The target is a DNA-binding protein: MSENAQFDFKKAWLALTPDERERFAVEAGTTAHYIQTHLTGKRKMPGKRVMDGLYKASRARKWVRTKPELVTFFYS

Starting nanobody (VHH), numbered sequentially along the chain: QVQLVESGGGMVQPGGSLRLSCAASGFTFSDYWMSWVRRAPGKGPEWVSVINQDGSLTSYADSVEGRFTISRDNAKNTLYLQMNSLKPEDTALYYCARLTRIRGIIYLYWGQGTQVTVSS

All structures and effects on binding described here are predicted by computation, and none has been measured.

The first mutant changes binder glutamine 53 to tyrosine in CDR2 and leucine 108 to lysine in CDR3. Gln53 grazes target Tyr75 and Ser76, while Leu108 shares a backbone hydrogen bond with target Glu3. It ranks far worse than the starting design, which remains the reference (the best design so far). No reliable binding pose emerges to explain why.

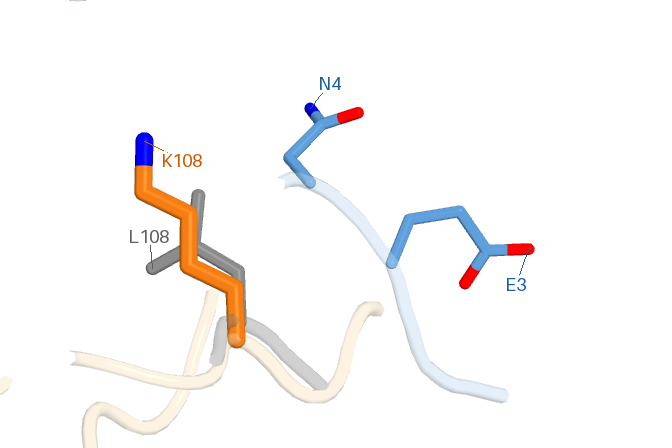
Leucine 108 to lysine, overlaid on the reference pose near target Glu3 and Asn4, with the old side chain gray, the new orange and target residues blue. Each close-up shows one of several predicted models, with close polar atoms joined by dashes; only those that persist from model to model count as bonds in the text.

Next, tryptophan 33 to phenylalanine (CDR1) accompanies arginine 101 to lysine (CDR3). Trp33 rests against target Met45, Val71 and Tyr75. Arg101 contacts target Tyr75 and hydrogen-bonds to its backbone, close to the target's like-charged Arg43. The calculation strongly disfavors the pair and cannot place the nanobody confidently. Though conservative, the substitutions may sacrifice ring surface or hydrogen-bond geometry.

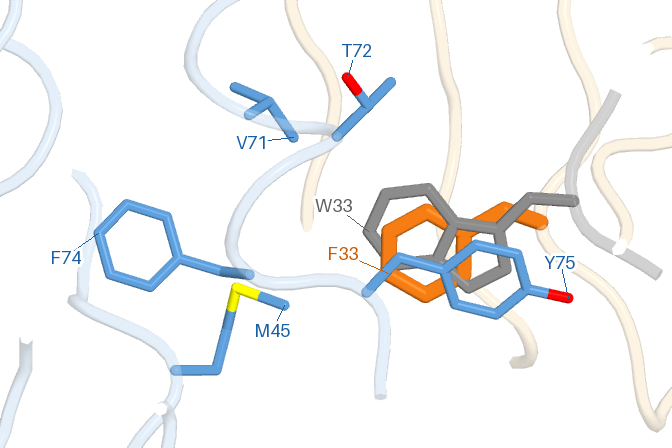
Tryptophan 33 to phenylalanine, beside target Met45, Val71 and Tyr75.

Leucine 99 to tyrosine-free arginine is paired with arginine 101 to tyrosine in CDR3. Both original residues engage target Tyr75, and Leu99 also meets target Thr72. This mutant ranks far worse. Its pose is uncertain, but burying a charge at position 99 could be costly.

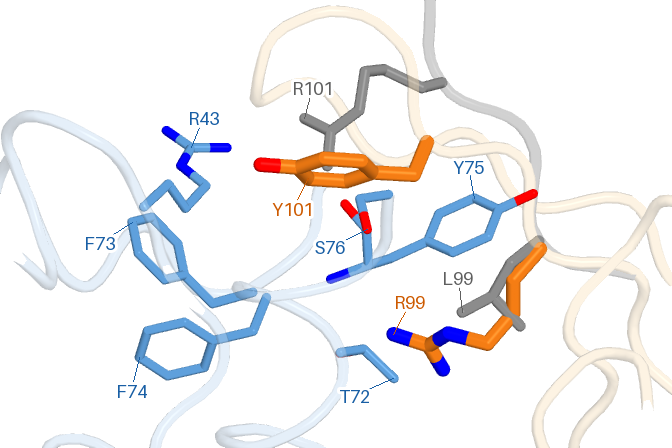
Leucine 99 to arginine and arginine 101 to tyrosine, overlaid near target Thr72 and Tyr75.

In CDR1, aspartate 31 to tryptophan joins tryptophan 33 to methionine. Asp31 only brushes target Tyr75, which Trp33 lies against. The ranking is essentially unchanged, and the reference stays. Trp31 finds no steady partner, while Met33 contacts target Tyr75 and Ser76. Binder Leu57 moves from target Met45 to Tyr75, which binder Leu99 releases, so gains and losses may cancel.

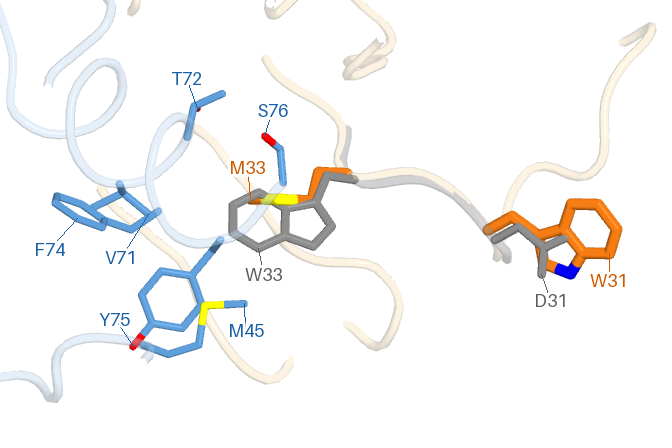
Aspartate 31 to tryptophan and tryptophan 33 to methionine, with target Met45, Tyr75 and Ser76.

Tryptophan 33 to isoleucine comes with isoleucine 106 to tyrosine (CDR3). Both original side chains touch target Tyr75, and Ile106 also holds target Gln6 through packing and a backbone hydrogen bond. The combination is heavily disfavored. Without a dependable pose, a poorer fit around Tyr75 is only a possibility.

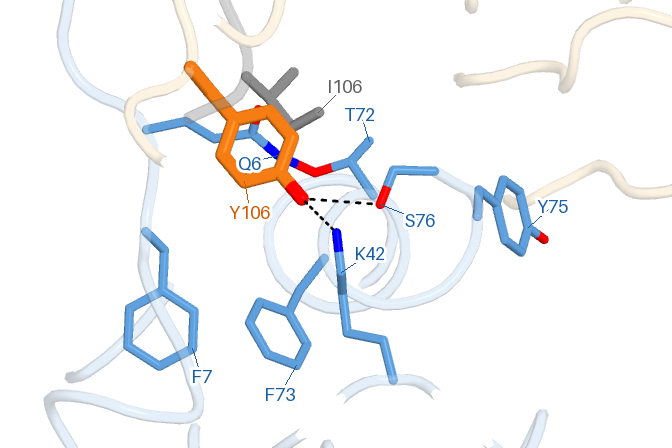
Isoleucine 106 to tyrosine, among target Gln6, Phe73 and Tyr75.

Another mutant combines tryptophan 33 to phenylalanine, facing target Met45, Val71 and Tyr75, with leucine 108 to phenylalanine, at the backbone bond to target Glu3. It ranks worse. Phe33 loses Val71 but gains a backbone hydrogen bond to Tyr75, and Phe108 merely skims target Met1. Binder framework residues 45 to 47 also lose contacts with target Arg65 and Thr66, suggesting a wider loosening.

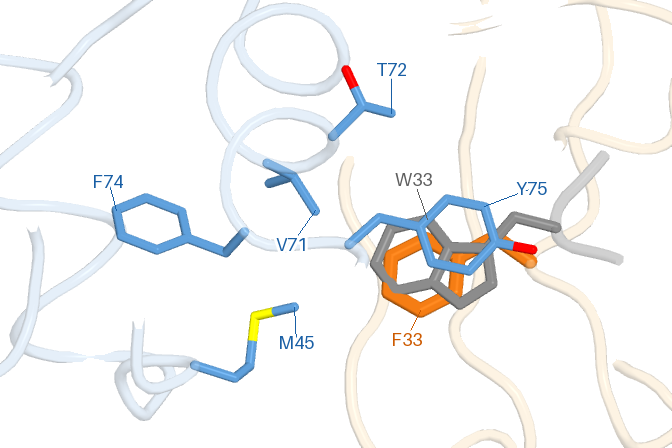
Tryptophan 33 to phenylalanine, with target Met45, Val71 and Tyr75.

Within CDR3, leucine 99 to tyrosine accompanies isoleucine 105 to threonine. Leu99 contacts target Thr72 and Tyr75, whereas Ile105 scarcely reaches target Gln6. The calculation favors this mutant, which becomes the reference. Tyr99 keeps only Thr72, Thr105 grazes target Ala5, and binder Trp47 and Ile106 shed some interactions. The contacts do not explain the gain.

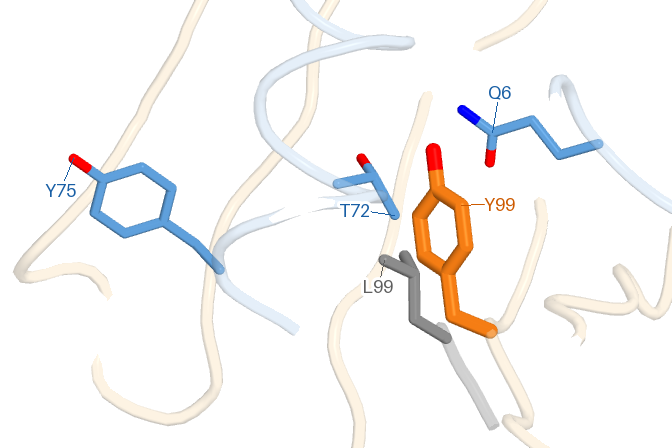
Leucine 99 to tyrosine, near target Gln6, Thr72 and Tyr75.

On this background, arginine 101 to tyrosine is paired with leucine 108 to asparagine. Arg101 now hydrogen-bonds to target Ser76 and the Phe73 backbone, and Leu108 lightly touches target Ser2 and Glu3. The result ranks far worse. No trustworthy pose is found, though tyrosine probably cannot reproduce arginine's multiple hydrogen bonds.

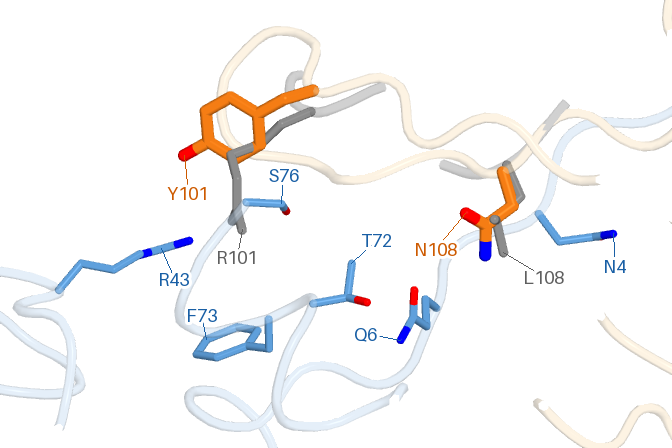
Arginine 101 to tyrosine and leucine 108 to asparagine, overlaid near target Asn4, Phe73 and Ser76.

Serine 59 to tyrosine (CDR2) and tyrosine 107 to leucine (CDR3) follow. Ser59 sits against target Pro68 and Val71, and Tyr107 against target Asn4. The mutant is disfavored. Tyr59 keeps Val71 but trades Pro68 for target Met51 and Lys67, while Leu107 shifts to target Glu3. A small residue at 59 may suit this helix better.

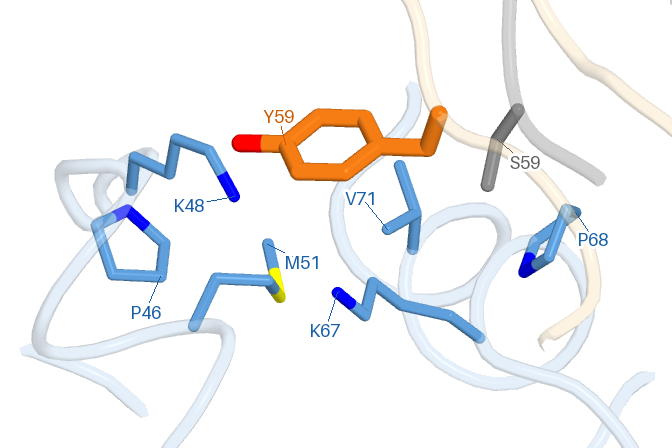
Serine 59 to tyrosine, beside target Met51, Lys67, Pro68 and Val71.

Tryptophan 33 to phenylalanine is now joined by glutamine 53 to lysine. In this reference Trp33 covers target Val71, Tyr75 and Ser76, and Gln53 has no stable contact. The pair ranks much worse. Phe33 retains only Tyr75 and Lys53 stays unengaged, so reduced packing is a plausible cause.

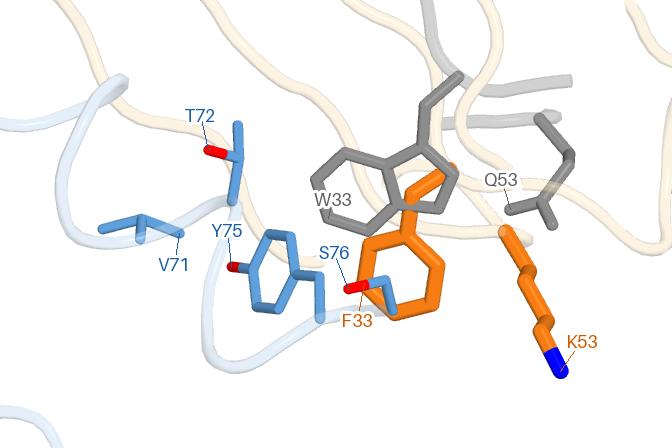
Tryptophan 33 to phenylalanine and glutamine 53 to lysine, with target Val71, Tyr75 and Ser76.

Glutamine 53 to arginine comes with glycine 104 to serine (CDR3). Gln53 lacks a steady partner, and Gly104 just reaches target Arg43. This mutant ranks better and is carried forward as the reference. Arg53 hydrogen-bonds to the backbone of target Ser76, and the Ser104 backbone to Arg43. Binder Thr105, Ile106 and Leu108 gain packing against target Ala5, Phe73 and Gln6, respectively. Arginine's reach and a better-seated CDR3 may both contribute.

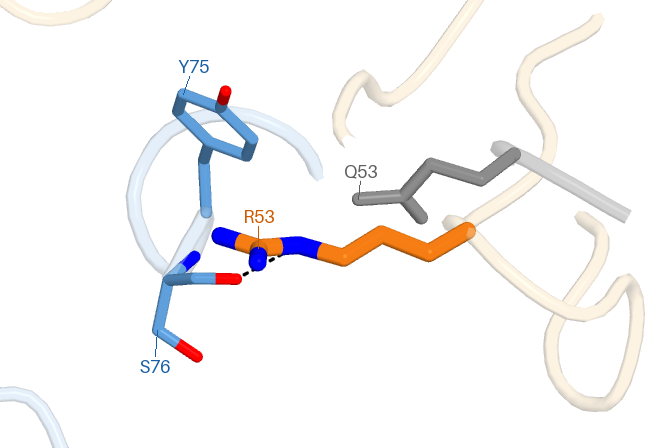
Glutamine 53 to arginine, near target Tyr75 and Ser76.

The next substitutions are aspartate 31 to methionine, at the edge of target Tyr75, and serine 59 to arginine, against target Pro68 and Val71. Together they are strongly disfavored. The binding mode is unresolved, but arginine may crowd the helix.

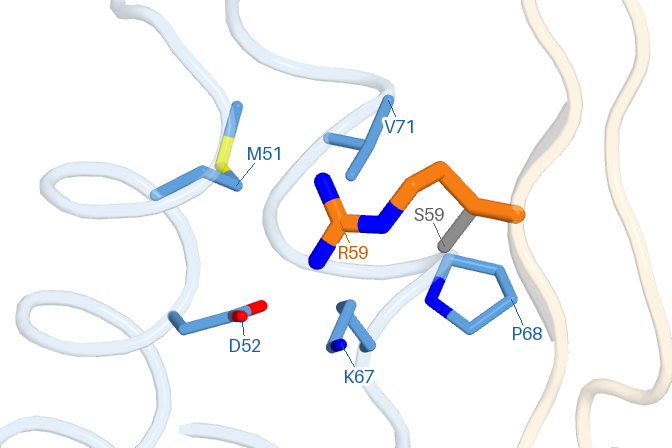
Serine 59 to arginine, overlaid near target Lys67, Pro68 and Val71.

Serine 104 to threonine and tyrosine 109 to glutamate alter CDR3 residues that respectively bond to target Arg43 and lean on target Met1. The mutant ranks far worse. Neither new residue holds a contact, and binder Ile106 loses its backbone pairing with target Gln6. Branching at 104 or charge at 109 may displace the loop.

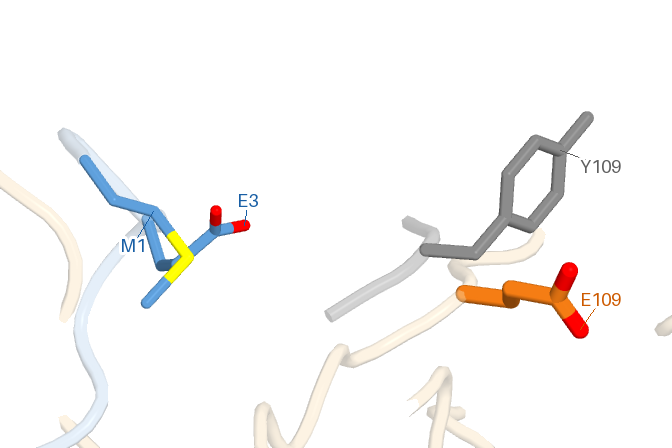
Tyrosine 109 to glutamate, beside target Met1 and Glu3.

Serine 104 to glycine, a reversion at the bond to target Arg43, is combined with leucine 108 to glutamate, where leucine meets target Gln6. The calculation disfavors this by a wide margin and yields no clear pose. Added flexibility or the loss of nonpolar packing could unsettle CDR3.

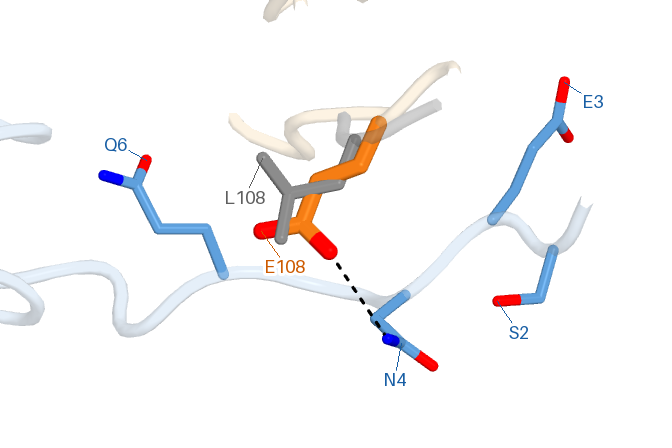
Leucine 108 to glutamate, near target Glu3 and Gln6.

Arginine 53 to serine accompanies isoleucine 106 to leucine. Arg53 bonds to target Ser76, while Ile106 nestles among target Gln6, Thr72, Phe73 and Tyr75. A far worse ranking results. Ser53 makes no lasting contact, and Leu106 keeps the backbone pairing with Gln6 but loses both aromatic partners. Shorter reach and altered branching are both plausible causes.

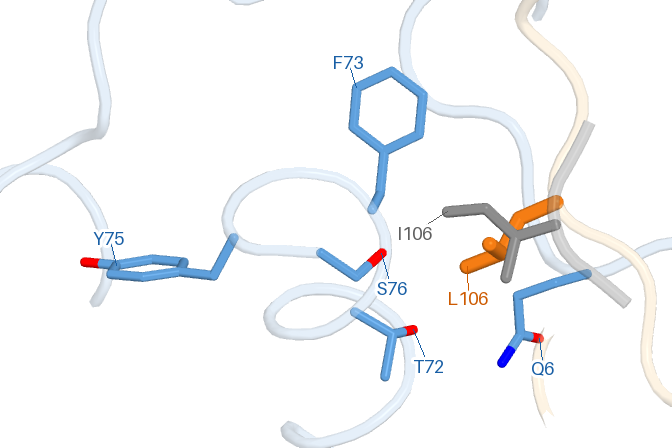
Isoleucine 106 to leucine, among target Gln6, Thr72, Phe73 and Tyr75.

Tryptophan 33 to phenylalanine is paired with tyrosine 99 to isoleucine. Trp33 contacts target Met45, Val71 and Tyr75, and Tyr99 now touches target Gln6, Thr72 and Tyr75, hydrogen-bonding to Thr72. The mutant ranks about level with the reference, which is retained. Phe33 meets target Tyr75 and Ser76, and Ile99 only Thr72. New framework contacts with target Arg65 and Pro68 may offset lost hydrogen bonds, suggesting that the effect of Phe33 depends on context.

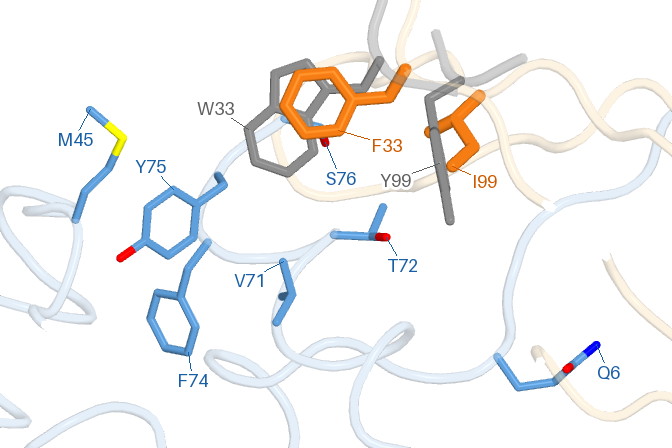
Tryptophan 33 to phenylalanine and tyrosine 99 to isoleucine, with target Thr72, Tyr75 and Ser76.

The best design overall carries glutamine 53 to arginine, leucine 99 to tyrosine, glycine 104 to serine and isoleucine 105 to threonine. It ranks far better than the start, and its interface is predicted with moderate confidence.

Its sequence is: QVQLVESGGGMVQPGGSLRLSCAASGFTFSDYWMSWVRRAPGKGPEWVSVINRDGSLTSYADSVEGRFTISRDNAKNTLYLQMNSLKPEDTALYYCARYTRIRSTIYLYWGQGTQVTVSS

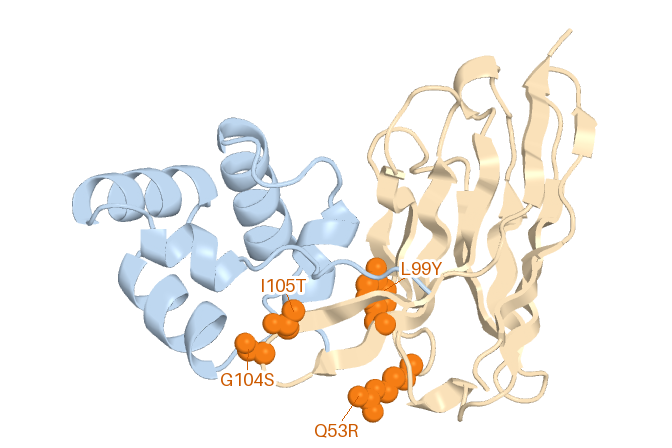
The final complex, with the target pale blue, the binder pale orange and the substituted side chains as orange spheres.

The predictions favor a binder that surrounds target Val71, Thr72, Phe73 and Tyr75 with aromatic and nonpolar side chains, here Trp33, Tyr99 and Ile106. Methionine or phenylalanine at 33 and isoleucine at 99 are tolerated in particular combinations. Long hydrogen-bond donors, Arg53 and Arg101, reach the target's C-terminal backbone. Binder Ser104 bonds through its backbone to target Arg43, and uncharged residues at 105 to 109 follow the target's N-terminal loop. The nanobody framework adds contacts with target Tyr55, Arg65 and Thr66, and its small Ser59 fits against target Pro68 and Val71.

The calculation disfavors mutants that enlarge binder residue 59, replace Arg101, Ile106 or Leu108, or put a charge at 99 or 109. Because every mutant carries two substitutions, each of these single-position preferences remains an inference.